User: The target is a pentapeptide repeat-containing protein from Parabacteroides.

Target sequence: GKILSNFLLLRYLKKIFYNSVAELRVFKNCDLSNINLSGCGFYRVEFIGCKLTGTNFSESIFNHTTIRDCKGDYVIFSMSKLRNVSFNQCFLRGGGLDNCQFTNVEFEHCNLVEAEFHRTSLKGIDLTSSEIAGIRIGSIPGGELKGATVTSLQALDIARILGITIKD

Starting antibody Fv, numbered sequentially along each chain: VH: EVKLQQSGAELVKPGASVKLSCTASGFDLTYYIMHWVKQRPGQGLEWIGRILPRYRIIKYDPKFQGKATITVDMYSNIAYLRLTSLTSEDTAVYYCGRAEQPGVIALWGAGTTVTVSS VL: DIELTQSPSSVPVTLGESVSISCRSSTSLLDDNGDNYLYWFLQRPGQSPQLLIYYVSNRYSGVSDRFSGSGSGTDFTLRISRVEAGDFGVYYCLQDFDFYETFGSGTKLEIK

Folding the sequences together gives this model.
Amino acid sequence: GKILSNFLLLRYLKKIFYNSVAELRVFKNCDLSNINLSGCGFYRVEFIGCKLTGTNFSESIFNHTTIRDCKGDYVIFSMSKLRNVSFNQCFLRGGGLDNCQFTNVEFEHCNLVEAEFHRTSLKGIDLTSSEIAGIRIGSIPGGELKGATVTSLQALDIARILGITIKD
Amino acid sequence: EVKLQQSGAELVKPGASVKLSCTASGFDLTYYIMHWVKQRPGQGLEWIGRILPRYRIIKYDPKFQGKATITVDMYSNIAYLRLTSLTSEDTAVYYCGRAEQPGVIALWGAGTTVTVSS
Amino acid sequence: DIELTQSPSSVPVTLGESVSISCRSSTSLLDDNGDNYLYWFLQRPGQSPQLLIYYVSNRYSGVSDRFSGSGSGTDFTLRISRVEAGDFGVYYCLQDFDFYETFGSGTKLEIK
Repeated sequence: GKILSNFLLLRYLKKIFYNSVAELRVFKNCDLSNINLSGCGFYRVEFIGCKLTGTNFSESIFNHTTIRDCKGDYVIFSMSKLRNVSFNQCFLRGGGLDNCQFTNVEFEHCNLVEAEFHRTSLKGIDLTSSEIAGIRIGSIPGGELKGATVTSLQALDIARILGITIKD
Repeated sequence: EVKLQQSGAELVKPGASVKLSCTASGFDLTYYIMHWVKQRPGQGLEWIGRILPRYRIIKYDPKFQGKATITVDMYSNIAYLRLTSLTSEDTAVYYCGRAEQPGVIALWGAGTTVTVSS
Repeated sequence: DIELTQSPSSVPVTLGESVSISCRSSTSLLDDNGDNYLYWFLQRPGQSPQLLIYYVSNRYSGVSDRFSGSGSGTDFTLRISRVEAGDFGVYYCLQDFDFYETFGSGTKLEIK
């Protein structure tokens, strides 16, 4: 479908999100590419089938939010606080998830290839159903991946990040 | 040997512009939040703004919007603060700082003194 | 538009005494996750600021346990036990609850 001008859509979305209400909001099949939604509150929101390519969610607060079936390559969540957030079947290649605070965040069947996690703790997060090749982290050892759950094959992805050549 | 090295003192005329530098050593500033803070003689600390260079996420205190411009050269590992239309109110020491988390500004430069005089 | 008011503005202290410094925020700094976004810094004469405490009560690495922070919401306190010569200077609180940084007015700790 046709997309509203970025100016009009931005004013509408910011009006909704700045007024943080308890009711559930569902955005289906919306094209939110490259829209600046930084500094917003997303409470009880669902993004379903949305294009979030390059969408700027930096410096935002998320609570009880679901992001499902979205194409969010290069989406920016930098410096955001995410609590009770689910990413399901999302493309997040090259996404900025750095400098975040995660509490009860789930990634299920997501493409996180080359996603940025500098200074975001992945403690308690199960990455086993997602693609994690080339993720960017700042500290080894004991850094962002401390306490995360991966498969044995995904451990090879982590070794490649360290510059190790794997031979079978 | 993680440190921030700030440029030397500046003596400038009213109405001019100045560009201050803050060089990062021992870490890649691309992935860190970099702050700028002003302190007038005998006065308290005033936050100017910050940048996350990786995504060019920049925020300014409203008092400095239009006065200050924060940039980073990621190849040289240098953060910059540009001040324009200088007045006597801009006479101050300017500090850069690196934050490990928002608000956790644990690494500081030594400051650059800017003096605006006729 | 969050304002931080520190009191007292100046306090003379004898070496070995304990002192408390107050920081009051115009708006609660407590988020829905239970975190308070309040930090404490010391600036000794002629020096850059030094981080002491983050998230109200957590001492930064290398900071003496003589420094302790407490409080929640709008009222916060920094306590300095057995004041030493190196503790004299100006203390600032800082907030980043609203994704802006705001320094408090400062409290000067000076030798009595």

Expert: All structures and binding outcomes here are predictions, with no affinity measurements behind them.

User: What does K59Y in the heavy chain (HC) do?

Expert: Predicted binding is weaker. In CDR-H2, HC K59 forms a salt bridge with target E59, whereas tyrosine hydrogen-bonds to target S38. The pose shifts, and HC I57 also leaves target E59. A neutral ring seems a poor substitute for that charge pair, so the starting design remains the current lead.

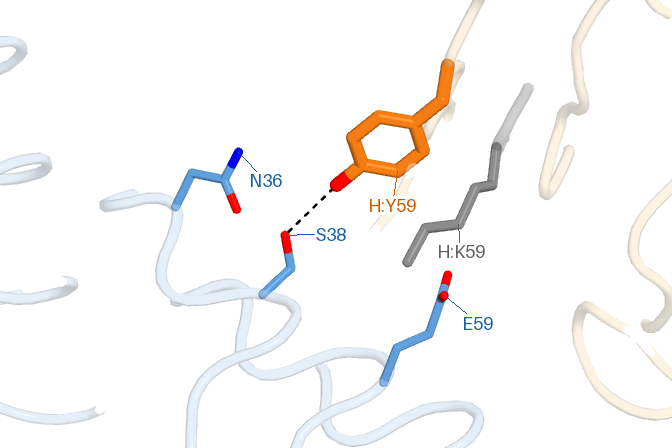
HC K59Y near target S38 and E59, with the old side chain gray, the new one orange and target residues blue. Here and below, any dashes link polar atoms that lie close in one sampled model; the discussion ignores those that don't recur across predictions.

User: How about HC Y55R with HC Q101I?

Expert: The modelled interaction gets stronger, making this the current lead. HC Y55 rests against target I76, G96 and D98; arginine instead hydrogen-bonds to S78 and forms salt bridges with D98 and E116, a plausible match for this acidic patch. In CDR-H3, isoleucine packs against target Q101, where glutamine had no lasting contact. Either swap could be responsible.

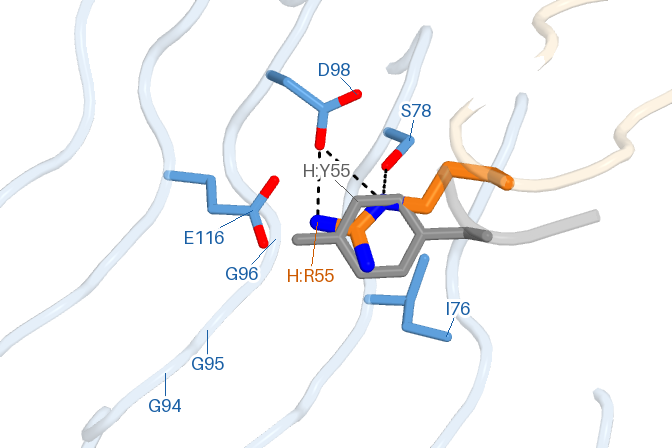
HC Y55R among target I76, S78, D98 and E116.

User: And D35K in the light chain (LC)?

Expert: Predicted binding is about the same, so the swap is not kept. This CDR-L1 aspartate pairs with target R83, while lysine hydrogen-bonds to target T103. That bond and new HC contacts may offset the lost salt bridge.

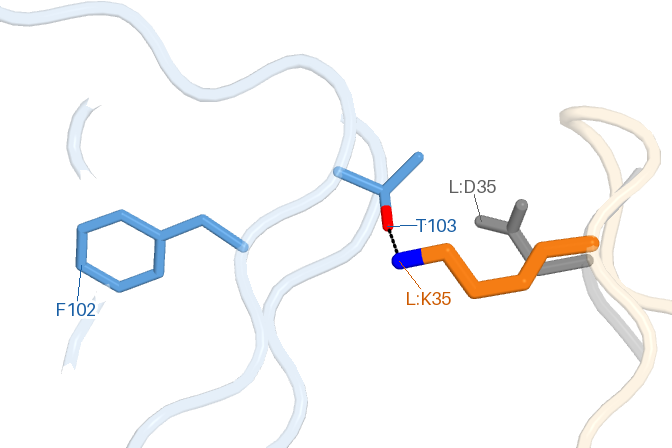
LC D35K near target F102 and T103, with the old binder laid onto the new pose.

User: What about HC L52Y, HC R55Y, LC D35N and LC F99M together?

Expert: This variant is predicted to bind much more weakly and is dropped. It has no reliable pose to inspect. The swaps remove the charges pairing with target D98, E116 and R83 and alter the packing against M79 and I61, but their effects cannot be separated.

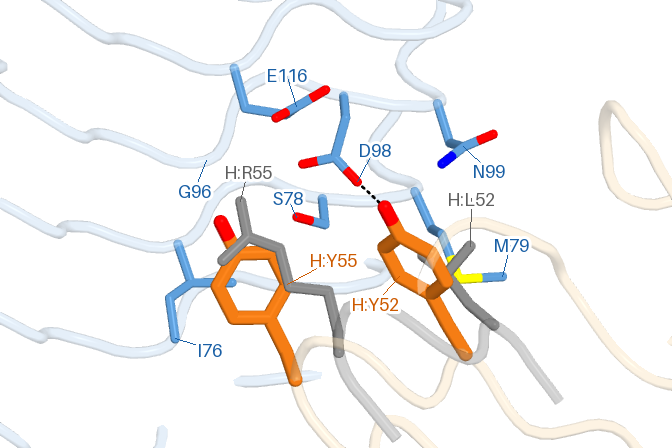
HC R55Y and HC L52Y near target M79, D98, N99 and E116.

User: What happens with HC L52T and LC F99D?

Expert: The modelled interaction gets far weaker, leaving the placement uncertain and the current lead unchanged. HC L52 packs against target M79 and N99, and LC F99, in CDR-L3, against E59, S60, I61 and K81. Both lose hydrophobic surface, and aspartate might also repel target E59.

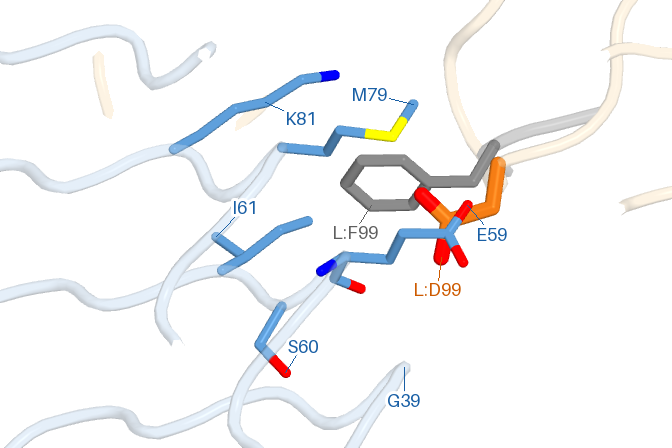
LC F99D near target E59, I61 and K81, with the variant laid onto the earlier pose.

User: And HC R50I, HC I57W, HC E100T and LC D32F?

Expert: Predicted binding is much weaker, with no convincing pose, and none is kept. HC R50I removes a salt bridge to target E59, while HC I57W adds bulk beside E59 and M79. The other positions only graze the target, which makes the first two plausible but unproven causes.

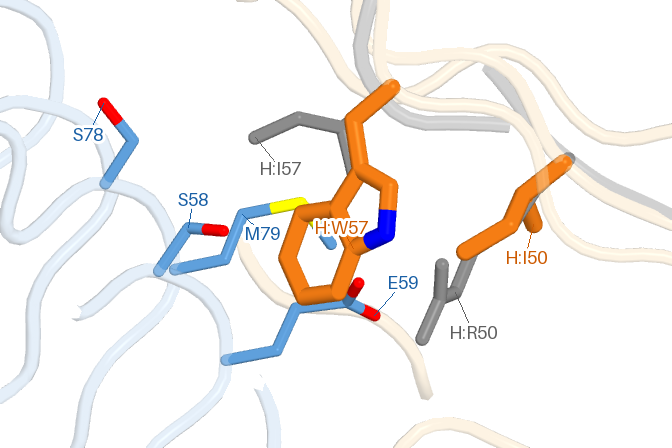
HC I57W and HC R50I near target E59 and M79, with the variant laid onto the earlier pose.

User: What does HC Y31L do?

Expert: The antibody is predicted to bind far more weakly, so tyrosine stays. This CDR-H1 residue packs against target H118 and hydrogen-bonds through its backbone to target N99. The variant cannot be placed reliably, but leucine retains the backbone groups, suggesting that the ring matters.

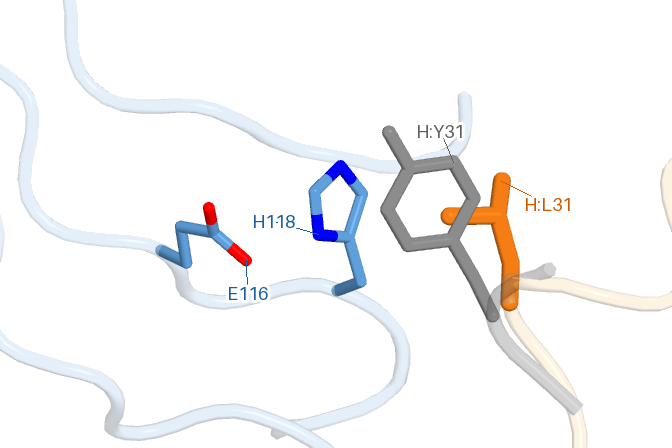
HC Y31L beside target E116 and H118.

User: And HC L52Y alone?

Expert: The modelled interaction is essentially unchanged, and the current lead stays. Tyrosine preserves leucine's packing on target M79 and N99 and adds a hydrogen bond to D98, while HC R50 loses contact with M79. The gain and loss may cancel.

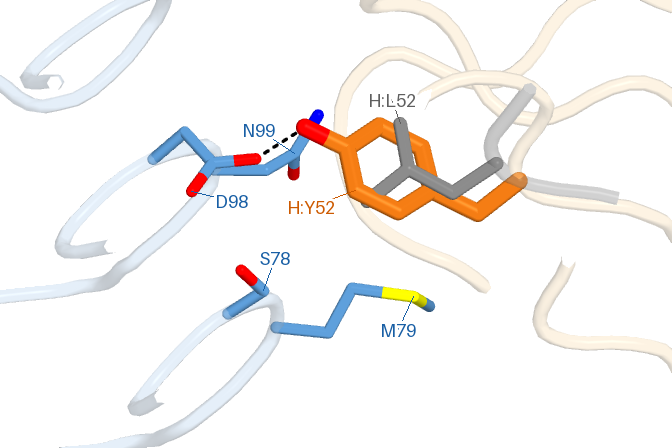
HC L52Y among target S78, M79, D98 and N99.

User: How does LC F99L fare?

Expert: It is predicted to bind more tightly and becomes the current lead. Leucine keeps phenylalanine's contact with target E59 and reaches G39, giving up S60, I61 and K81. A smaller hydrophobic side chain may fit more comfortably, though the contacts alone do not explain the gain.

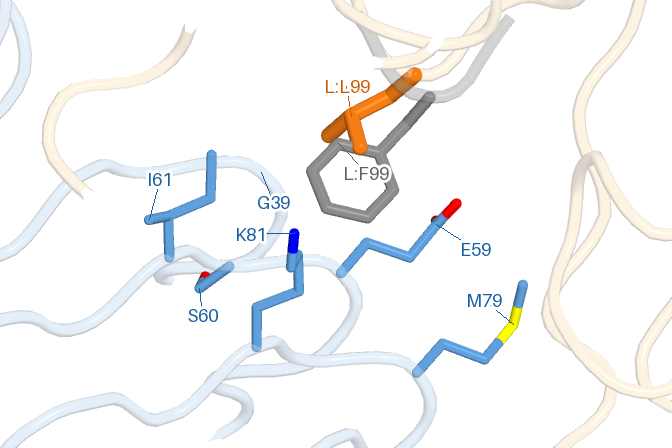
LC F99L near target G39, E59, I61 and K81.

User: What about HC R55L with HC E100D?

Expert: Predicted binding is weaker, so neither carries forward. Leucine only brushes target I76 and S78, losing arginine's bonds to S78, D98 and E116. Aspartate gains a salt bridge to target R119, but the pose shifts: HC R54 switches from target E116 to D98, and HC K59 releases target E59. The lost positive charge is a likely, though not isolated, cause.

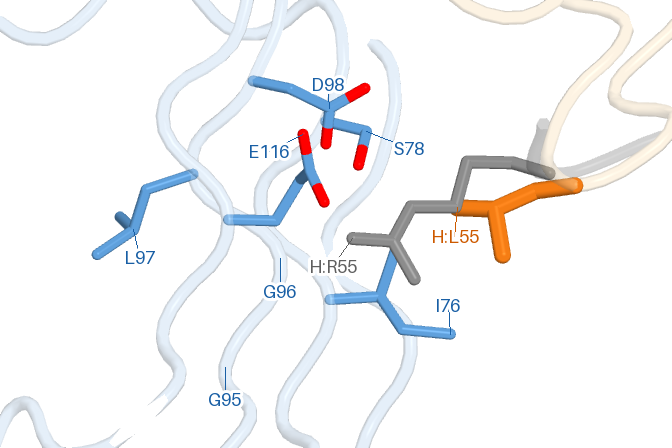
HC R55L near target I76, S78, D98 and E116.

User: And HC R54S?

Expert: The modelled interaction gets weaker, and arginine is retained. Its salt bridge to target E116 gives way to a glancing serine contact with D98. HC R55 loses its own bridge to E116 too, suggesting that the neighbouring arginines engage this patch together.

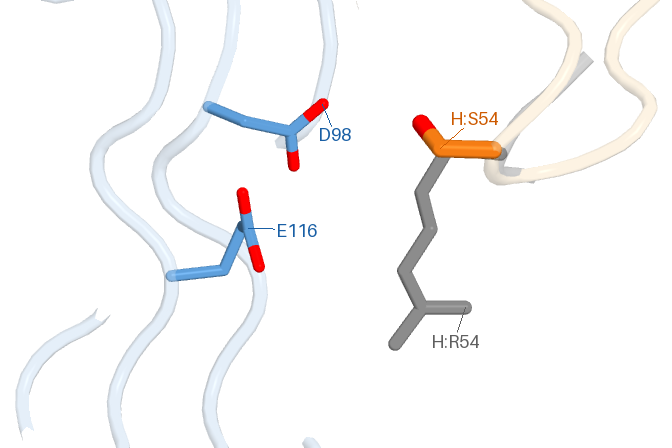
HC R54S near target D98 and E116.

User: What do HC R54K and LC L99F do together?

Expert: Predicted binding is far weaker, so the current lead stands. Lysine still pairs with target E116, and phenylalanine trades G39 for I61. Undoing the favorable leucine swap probably costs something, and lysine may imitate arginine imperfectly, but the contacts do not explain so large a drop.

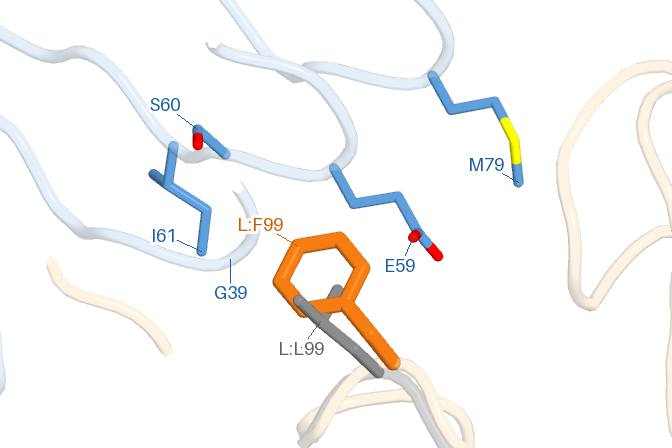
LC L99F near target G39, E59 and I61.

User: How about HC Y32R, HC R50Y, HC I57K and LC Y55R?

Expert: This combination is predicted to bind much more weakly and is set aside, with no dependable pose. It removes the tyrosines that hydrogen-bond to target R119 and Q101, an arginine paired with E59, and an isoleucine against M79. HC R32 might also repel target R119, but no single swap can be blamed.

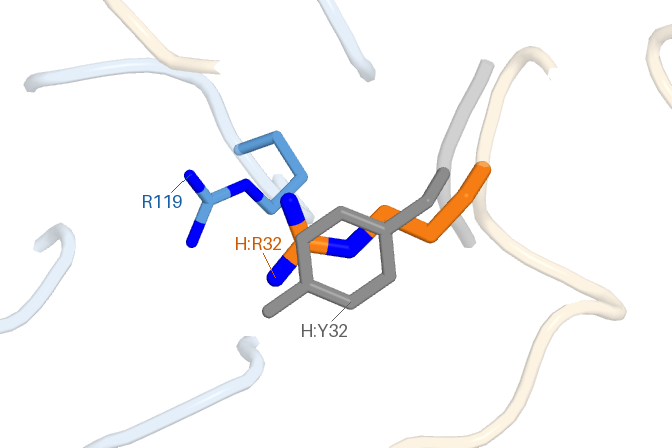
HC Y32R beside target R119, with the variant laid onto the earlier pose.

User: And HC L52Y, HC R56N, HC A99Q and LC N33S?

Expert: The modelled interaction gets stronger, and all four enter the current lead. HC Y52 adds hydrogen bonds to target D98 and N99 while still packing on M79. LC S33 keeps contact with target R83 but gives up N63. HC Q99 grazes target R119, and HC position 56 has no stable contact either way. Since HC L52Y alone made little difference earlier, the gain probably depends on its new context or the other swaps.

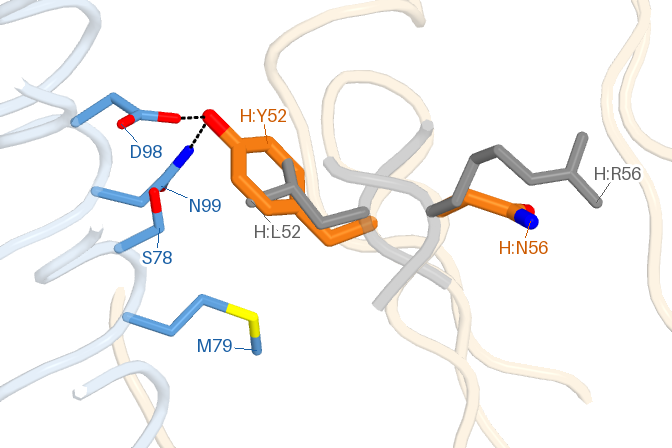
HC L52Y and HC R56N, with target M79, D98 and N99.

User: What does HC E100R do?

Expert: Predicted binding is much weaker, so glutamate stays. The backbone hydrogen bond to target R119 survives, although HC I33 loses contact with target N99. Placing a positive charge near R119 is a plausible cause.

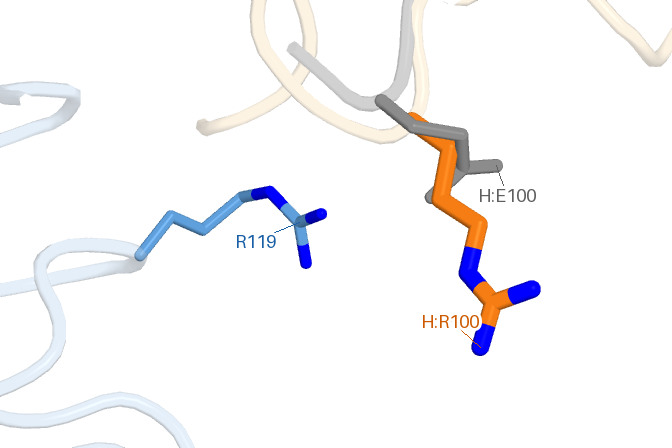
HC E100R beside target R119.

User: Which design comes out best, and what does this target want?

Expert: The best carries HC L52Y, Y55R, R56N, A99Q and Q101I, plus LC N33S and F99L. It is predicted to bind far more tightly than the start, with a confidently modelled interface.

Its sequence: VH: EVKLQQSGAELVKPGASVKLSCTASGFDLTYYIMHWVKQRPGQGLEWIGRIYPRRNIIKYDPKFQGKATITVDMYSNIAYLRLTSLTSEDTAVYYCGRQEIPGVIALWGAGTTVTVSS VL: DIELTQSPSSVPVTLGESVSISCRSSTSLLDDSGDNYLYWFLQRPGQSPQLLIYYVSNRYSGVSDRFSGSGSGTDFTLRISRVEAGDFGVYYCLQDFDLYETFGSGTKLEIK

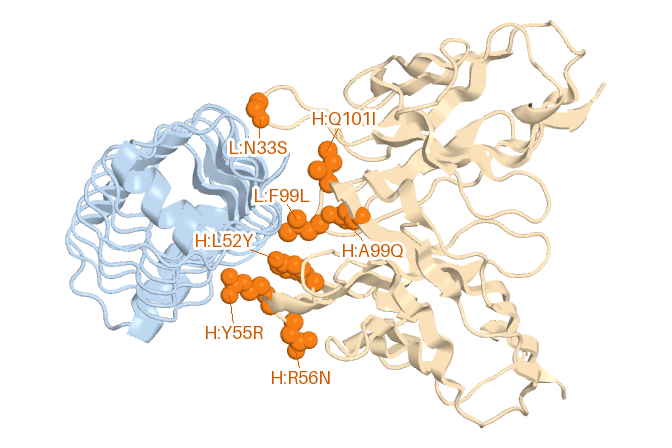
The final complex, with the target pale blue, the binder pale orange and changed side chains as orange spheres.

The predictions favor positive charge facing the target's acidic residues: arginines at HC 54 and 55 for E116 and D98, and HC R50 and K59 toward E59. Target M79 takes packing from HC I33, Y52 and I57, while leucine is preferred to phenylalanine at LC 99. Tyrosines at HC 31 and 32 meet target H118 and R119, and LC Y37 and Y55 hydrogen-bond to target K81 and Q101. LC D31 and D35 complement target K81 and R83, although the charge at LC 35 appears replaceable.

The predictions argue against neutralizing HC 54, 55 or 59, replacing the HC 31 ring with leucine, or putting arginine at HC 100 beside target R119.